# A Nanobody Against Fatty Acid-Binding Protein Homolog 7

A surface that mixes exposed hydrocarbon with polar backbone poses a double problem: a binder must cover the greasy side chains while replacing the hydrogen bonds that nearby groups lose with water. One such site, a short helix and its neighbouring loops, lies on fatty acid-binding protein homolog 7 from Rhabditomorpha.

Target sequence: MASMNDFIGRWKLVQTENFDEYMKEIGVGLITRKAAAHLKPILEIRLDGETWNFDQFSTFKNTKLSFKLGEEFVENSPDDRTYNSLFTFENGKLTHRQNKIKENHKSSVLTTWLENGKLIQTYQSGDVICRREWERE

Starting nanobody: QVQLVESGGGLVQAGGSLRLSCAASGSISSFSIAGWYRQAPGKERELVAAINLRGNGYYYADSVKGRFTISRDNAKNTVYLQMNSLKPEDTAVYYCAAVRGGGSSDYWGQGTQVTVSS

Backbone model:
Amino acid sequence: MASMNDFIGRWKLVQTENFDEYMKEIGVGLITRKAAAHLKPILEIRLDGETWNFDQFSTFKNTKLSFKLGEEFVENSPDDRTYNSLFTFENGKLTHRQNKIKENHKSSVLTTWLENGKLIQTYQSGDVICRREWERE
Amino acid sequence: QVQLVESGGGLVQAGGSLRLSCAASGSISSFSIAGWYRQAPGKERELVAAINLRGNGYYYADSVKGRFTISRDNAKNTVYLQMNSLKPEDTAVYYCAAVRGGGSSDYWGQGTQVTVSS
Repeated sequence: MASMNDFIGRWKLVQTENFDEYMKEIGVGLITRKAAAHLKPILEIRLDGETWNFDQFSTFKNTKLSFKLGEEFVENSPDDRTYNSLFTFENGKLTHRQNKIKENHKSSVLTTWLENGKLIQTYQSGDVICRREWERE
Repeated sequence: QVQLVESGGGLVQAGGSLRLSCAASGSISSFSIAGWYRQAPGKERELVAAINLRGNGYYYADSVKGRFTISRDNAKNTVYLQMNSLKPEDTAVYYCAAVRGGGSSDYWGQGTQVTVSS
């Protein structure tokens, strides 16, 4: 069984499937979606005490996300949508629930796990599912 | 309330250069992203270049990398697209677009024609 500490490190995006449709479903604007869809970011995962840090680096934008497992917090997305968010880790999978705060936003669930040495993510909102795969740098 | 006005389009020979300008008529400090789209006859509108106004990040479409440069002049509330080594396939109406910071609202200019003759 994988530990979440096995996620620690730097990861290079190597495959993306359906990301533009997912971003469209959650309400990301056209300009932002097209810029984001072509990026090949680096994801850096670190643990400082009980605080996990998921930092993404790209030629266009760098983002930070910090959280503690099991603690709800208000999350602001890079395109200024807001969520009541919760990260939980069970059975080798990290689940990131983004519960909308505003009625016109969409809720989302992101799941992360290790598979054959790759970090696998799925992003789901409604019936739209995106898959992204990362390899260690 | 903010309007985007493009200028600098025109007719140019293949291999030539043009610089497009996109001037904002109101405060641009609330924008997070600006970019240039183009639409050729019979084709879908495509993103050509974008600039992260909250930082220094850039995006370029593969078809223009190494030839086009997006930049900004904060004092003039203006975003530029320098287009070098122009090809006939660059012929299109070029639109300036921007995203207001706290929202997902897109703002669009009216477009400027760029025609590259062989």

All structures and binding changes here are predictions, not measurements. Residues are numbered sequentially along each chain, rather than by an antibody scheme.

At the start, the nanobody's CDR3 and framework Tyr37 meet the target's helix around Ile31, while CDR1 and CDR2 gather around the target's loop residue Phe60. Each mutant is a nanobody variant made from, and compared with, the best design so far.

## G102N

Gly102 in CDR3 grazes the target's Asp80. With asparagine here, computed binding is essentially unchanged, and the glycine stays. Asn102 packs against Asp80 and hydrogen-bonds to it, but may merely replace water.

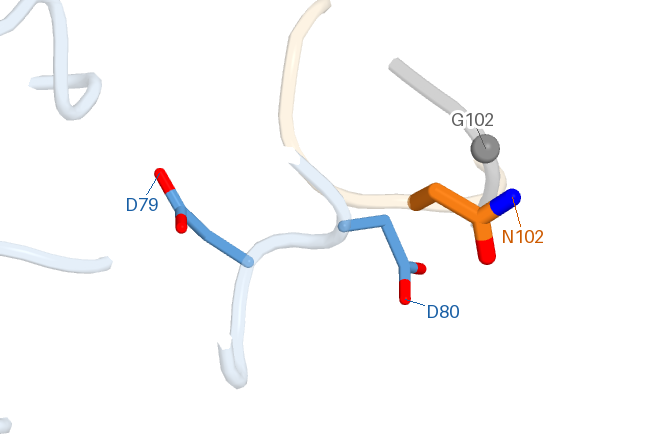
G102N beside the target's Asp79 and Asp80, with the old side chain gray, the new one orange and target residues blue. Each close-up shows one of several predicted models, with close polar atoms joined by dashes; a bond that most other predictions lack is treated as absent in the text.

## Y59K

Tyr59 in CDR2 rests against the target's His38. Lysine is predicted to stabilize the complex and is carried forward. It hydrogen-bonds to the target's backbone at Lys34, Ala35 and Ala37 and packs against Ala35, Leu39 and Phe60. Its ammonium group probably suits the carbonyls exposed at the helix's C-terminal end.

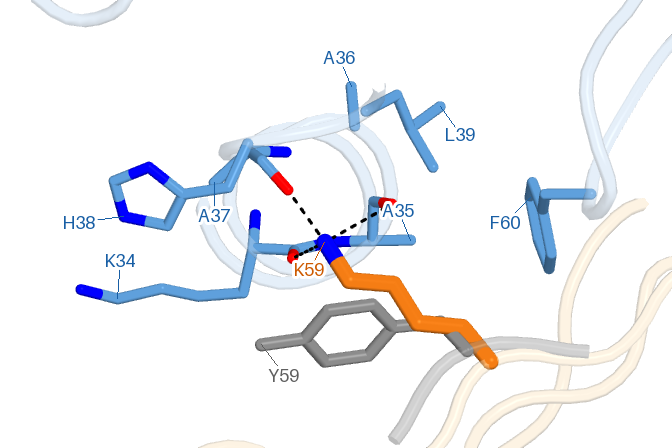
Y59K with target residues Lys34 to Leu39 and Phe60.

## S104G

Ser104 in CDR3 brushes the target's Gly27 and Arg81. Removing its side chain leaves computed binding level, and serine is retained. Gly104 makes no lasting contact, suggesting that little was there to lose.

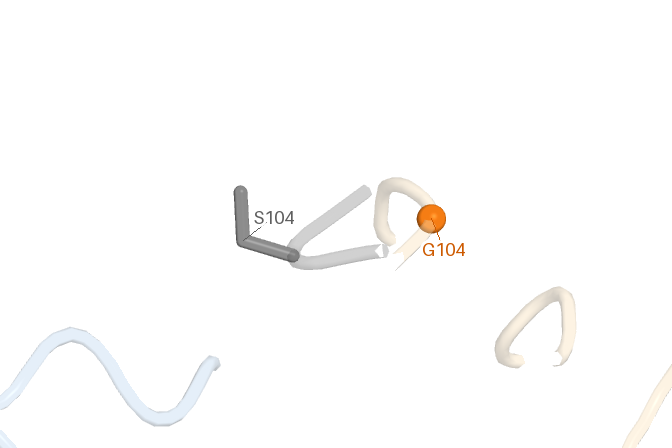
S104G, with the old binder overlaid on the new pose and no target residue near enough to draw.

## G101L + G102L + D106Y

In CDR3, Gly101 skims the target's Asp80, and Gly102 now bonds to it through its backbone. Asp106 packs against target Gly29 and Ile31 and hydrogen-bonds to the backbone of Leu30 and Ile31.

Computed binding goes down sharply. The leucines hardly reach Asp80, and Tyr106 keeps the packing but bonds to Gly29 instead. Losing a carboxylate at the helix's N-terminal end, where backbone NH groups need acceptors, may contribute.

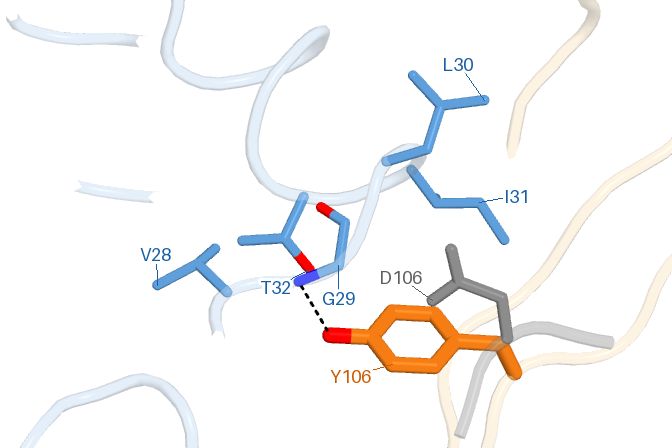
D106Y with target residues Val28 to Thr32.

## I51L + G102V + D106M

Ile51 in CDR2 lies at the fringe of the target's Phe60, while Gly102 and Asp106 bond to target Asp80 and the start of the helix, respectively. The mutant is predicted to destabilize the complex severely. No reliable pose emerges, so contacts cannot explain the loss.

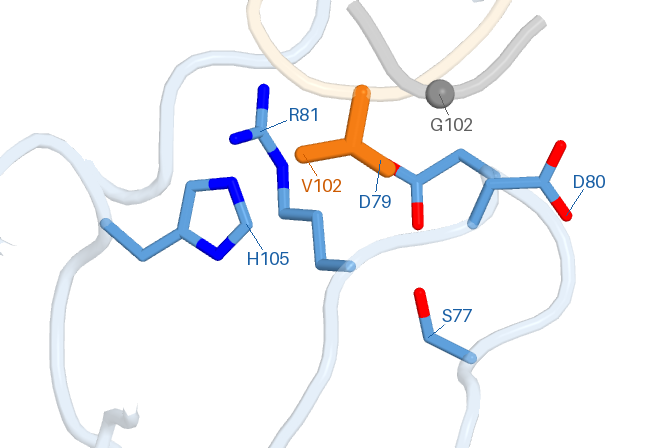
G102V overlaid on the earlier design's pose, near target Asp79, Asp80, Arg81 and His105.

## A50Y + V99N + Y107L

Ala50 in CDR2 packs against the target's Phe60. In CDR3, Val99 packs against target Ile31, which Tyr107 only grazes. Computed binding goes down. Tyr50 reaches target Ala35 as well as Phe60, but Asn99 has little hold on Ile31 and Leu107 makes no stable contact. The nanobody's Tyr37 also loses its hydrogen bond, so a loosened grip on the helix is plausible.

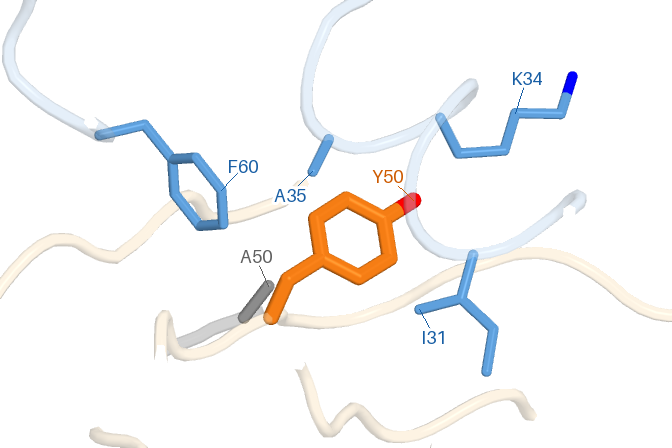
A50Y with target Ile31, Lys34, Ala35 and Phe60.

## K59F + A97H + G101E

Lys59 caps the target helix, Ala97 in CDR3 touches target Ile31, and Gly101 sits near target Asp80. Together the mutations are predicted to destabilize the complex greatly. Phe59 packs against target Ala35 and His38 without the capping bonds. His97 still meets Ile31, but the nanobody's Asp106 loses its packing there and its bond to target Leu30. Both ends of the helix seem less well held.

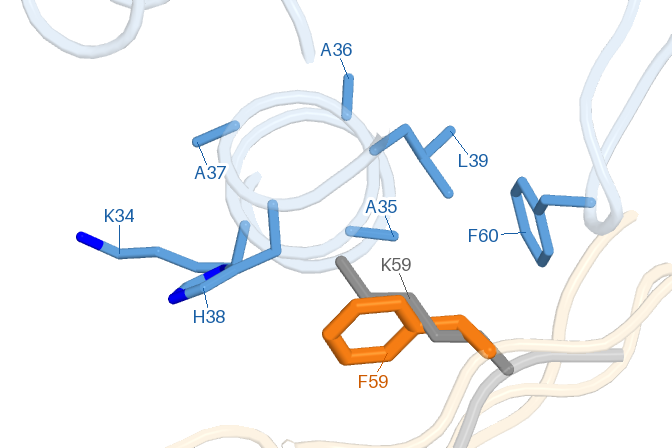
K59F with target residues Lys34 to Leu39 and Phe60.

## A50W + I51W + D106V

Ala50 contacts the target's Phe60, Ile51 borders it, and Asp106 bonds to the helix's first turn. Computed binding goes down steeply, and the mutant has no dependable pose. Crowding by two tryptophans or loss of the carboxylate could be responsible.

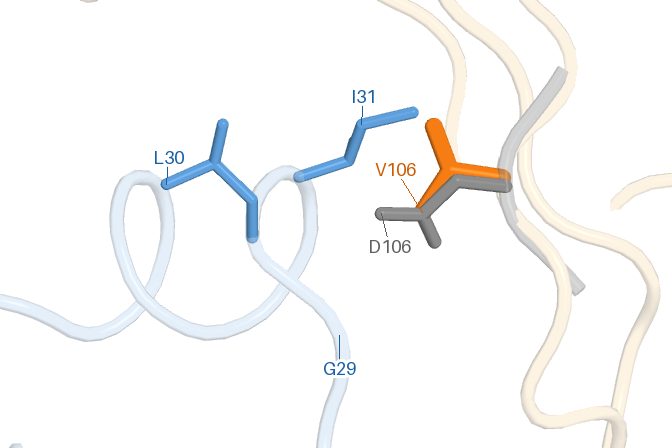
D106V overlaid on the earlier design's pose, with target Gly29, Leu30 and Ile31.

## G57F

Gly57 in CDR2 makes only glancing contact with the target's Thr59 and Phe60. This single mutation is predicted to destabilize the complex severely, leaving its placement uncertain. Glycine probably permits a close approach or backbone shape that a large side chain prevents.

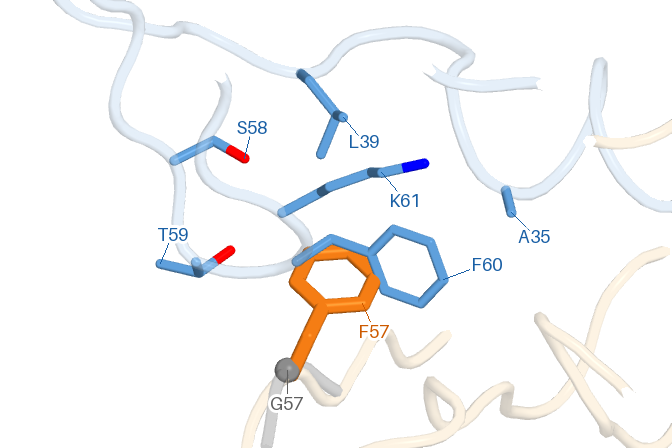
G57F overlaid on the earlier design's pose, with target Ala35, Leu39 and Ser58 to Lys61.

## V99E + G101R + D106S

Val99 packs against the target's Ile31, Gly101 skims target Asp80, and Asp106 accepts hydrogen bonds from the helix. Computed binding holds about steady, and the mutations are not adopted.

Ser106 keeps only its Ile31 contact, and Arg101 scarcely reaches Asp80. Glu99, however, bonds to the target's backbone from Leu30 to Thr32 and to the Thr32 side chain. The acid's job appears transferable between positions.

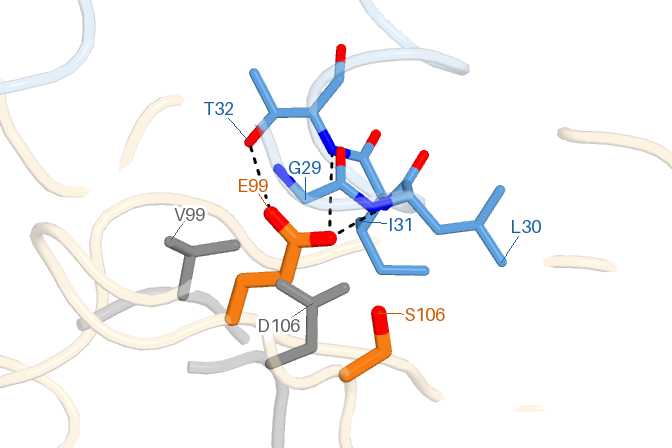
V99E and D106S with target residues Gly29 to Thr32.

## I51Y + G57L + D106T

Ile51 and Gly57 lie at the edge of the target's Phe60 loop, and Asp106 caps the start of the helix. Computed binding goes down a long way. Tyr51 stays peripheral, and Thr106 makes no capping bonds. Leu57 packs against target Thr59, Phe60 and Lys61, but the nanobody's Tyr58 loses its backbone pairing with Thr59, again suggesting that bulk at 57 interferes.

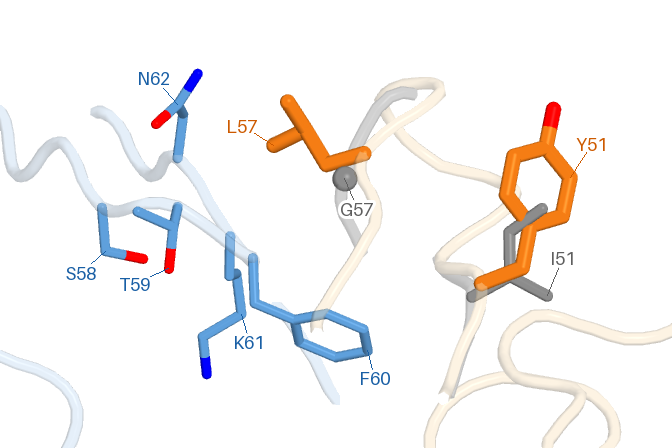
G57L and I51Y with target residues Ser58 to Asn62.

## I33L + A50F + S104M

Ile33 in CDR1 bridges the target's Thr32 and Phe60, Ala50 touches Phe60, and Ser104 is marginal. The combination is predicted to destabilize the complex strongly. Leu33 keeps only Phe60, Phe50 meets target Ala35 instead of Phe60, and Met104 remains peripheral. The fit around Phe60 may be disturbed.

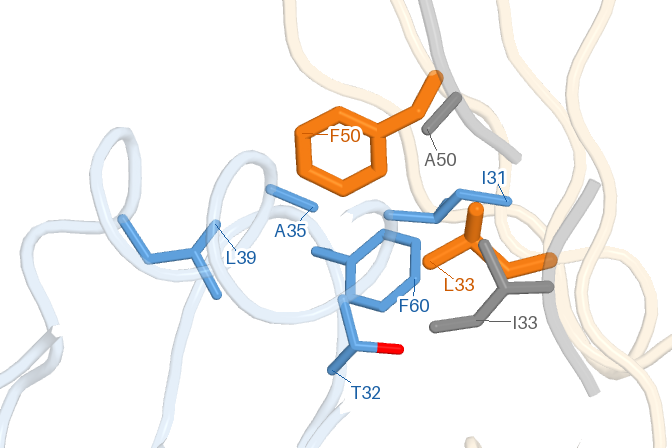
I33L and A50F with target Ile31, Thr32, Ala35, Leu39 and Phe60.

## N52W + K59W

Asn52 in CDR2 packs against the target's Phe60 and bonds to its backbone, while Lys59 bonds to the helix's end. With two tryptophans, computed binding goes down heavily. Trp52 touches target Phe60, Lys61 and Pro78, and Trp59 touches Ala35 and Phe60. Neither keeps the old hydrogen bonds, and aromatic packing apparently cannot compensate.

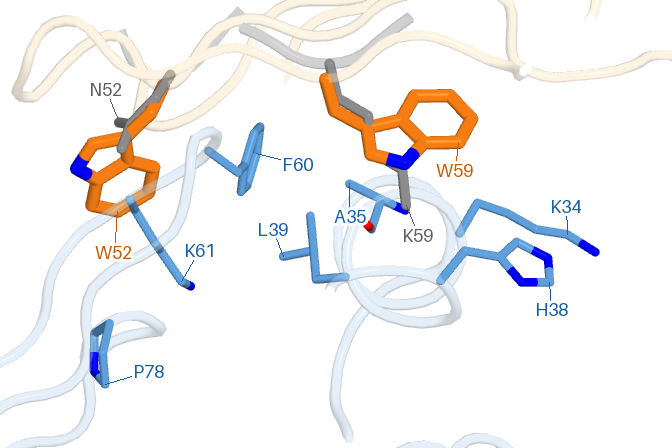
K59W and N52W with target Lys34, Ala35, His38, Leu39, Phe60, Lys61 and Pro78.

## A50D + N52F + Y58T

Ala50 and Asn52 contact the target's Phe60, and Tyr58 in CDR2 pairs backbone to backbone with target Thr59. A large drop in computed binding follows, with no trustworthy pose. Burying a charge beside Phe60 and removing the asparagine's hydrogen bond are both possible costs.

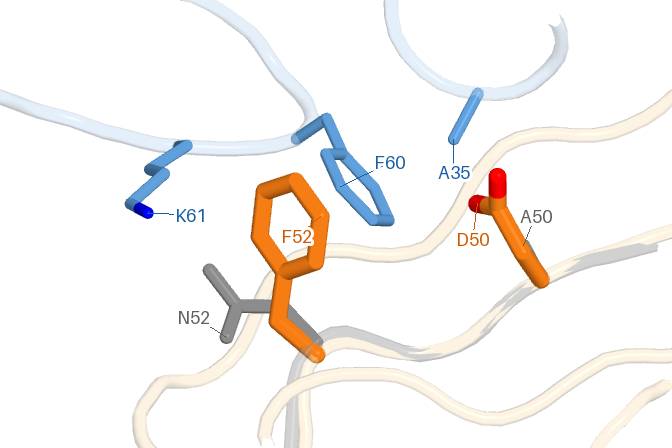
N52F and A50D overlaid on the earlier design's pose, with target Ala35, Phe60 and Lys61.

## G101N + D106E

Gly101 grazes the target's Asp80, and Asp106 bonds to the backbone of target Leu30 and Ile31. Computed binding goes up, and both mutations are carried forward. Glu106 keeps those bonds and adds the backbone and side chain of target Thr32, while Asn101 remains marginal. The acid's longer reach is a likely explanation, although neither mutation is tested alone.

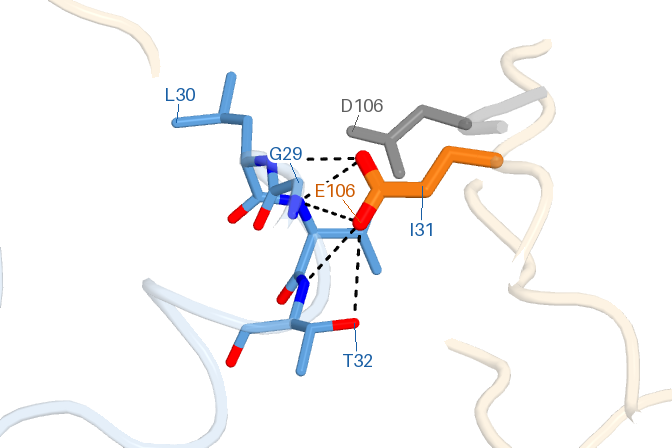
D106E with target residues Gly29 to Thr32.

## I33V + K59Y + V99E

Before this mutant, Ile33 touches the target's Thr32 and Phe60, Lys59 caps the helix, and Val99 packs against target Ile31. The three mutations are predicted to stabilize the complex, and all are kept.

Val33 packs against target Ile31 and Phe60, and Glu99 takes over the bonds from Leu30 to Thr32. Tyr59 returns to target His38 and also touches Ala35, while the nanobody's Tyr58 engages target Thr59 more fully. These changes seem to outweigh the loss of the lysine's bonds and the nanobody's Tyr37 contacts, but their separate effects are unknown.

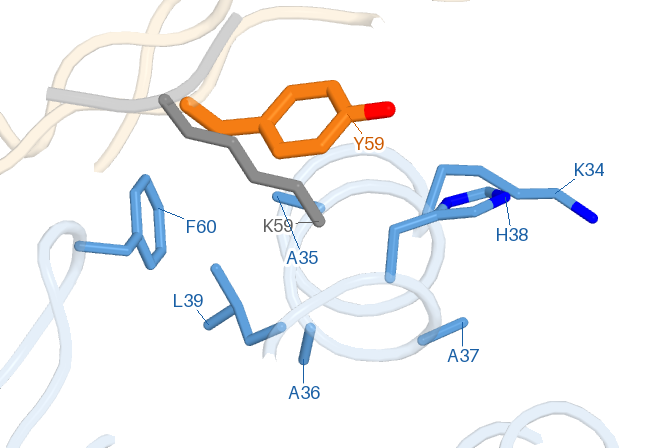
K59Y with target residues Lys34 to Leu39 and Phe60.

## What the target asks of a binder

The best design overall carries I33V + V99E + G101N + D106E, with its original Tyr59 restored. Its computed binding is far above that of the start, and its modelled interface is confident.

Final nanobody: QVQLVESGGGLVQAGGSLRLSCAASGSISSFSVAGWYRQAPGKERELVAAINLRGNGYYYADSVKGRFTISRDNAKNTVYLQMNSLKPEDTAVYYCAAERNGGSSEYWGQGTQVTVSS

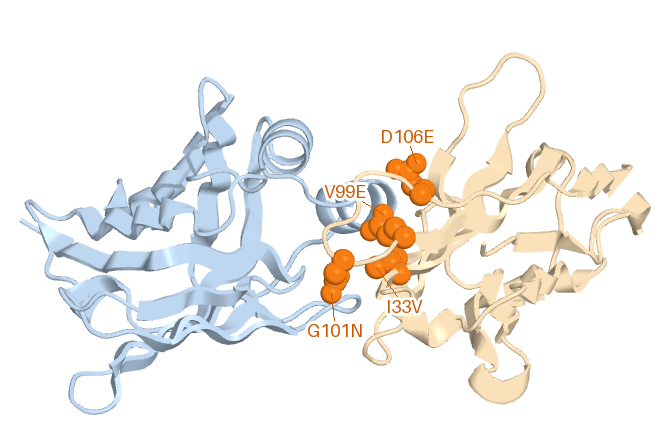
The final complex, with the target pale blue, the nanobody pale orange and side chains that differ from the start as orange spheres.

The predictions favor a carboxylate facing the target's Leu30 to Thr32, supplied from nanobody position 99 or 106. With glutamate at both, Glu99 makes the bonds and Glu106 packs against Leu30. Every mutant lacking an acid at both positions fares far worse, though each has other mutations too.

Around the target's Ile31 and Phe60, they favor compact nanobody residues: valine or isoleucine at 33, alanine at 50 and asparagine at 52. Tyr58 pairs with the target's Thr59, and framework Leu47 covers target Lys34 and Ala35. Position 59 accepts either a capping lysine or a packing tyrosine, depending on context. Asn101 ends up bonded to the target's Asp80, although a similar bond from position 102 brings no predicted gain.

The clearest thing to avoid is bulk in place of Gly57. Large residues at nanobody positions 50 to 52 are also suspect, on evidence from combined mutations only.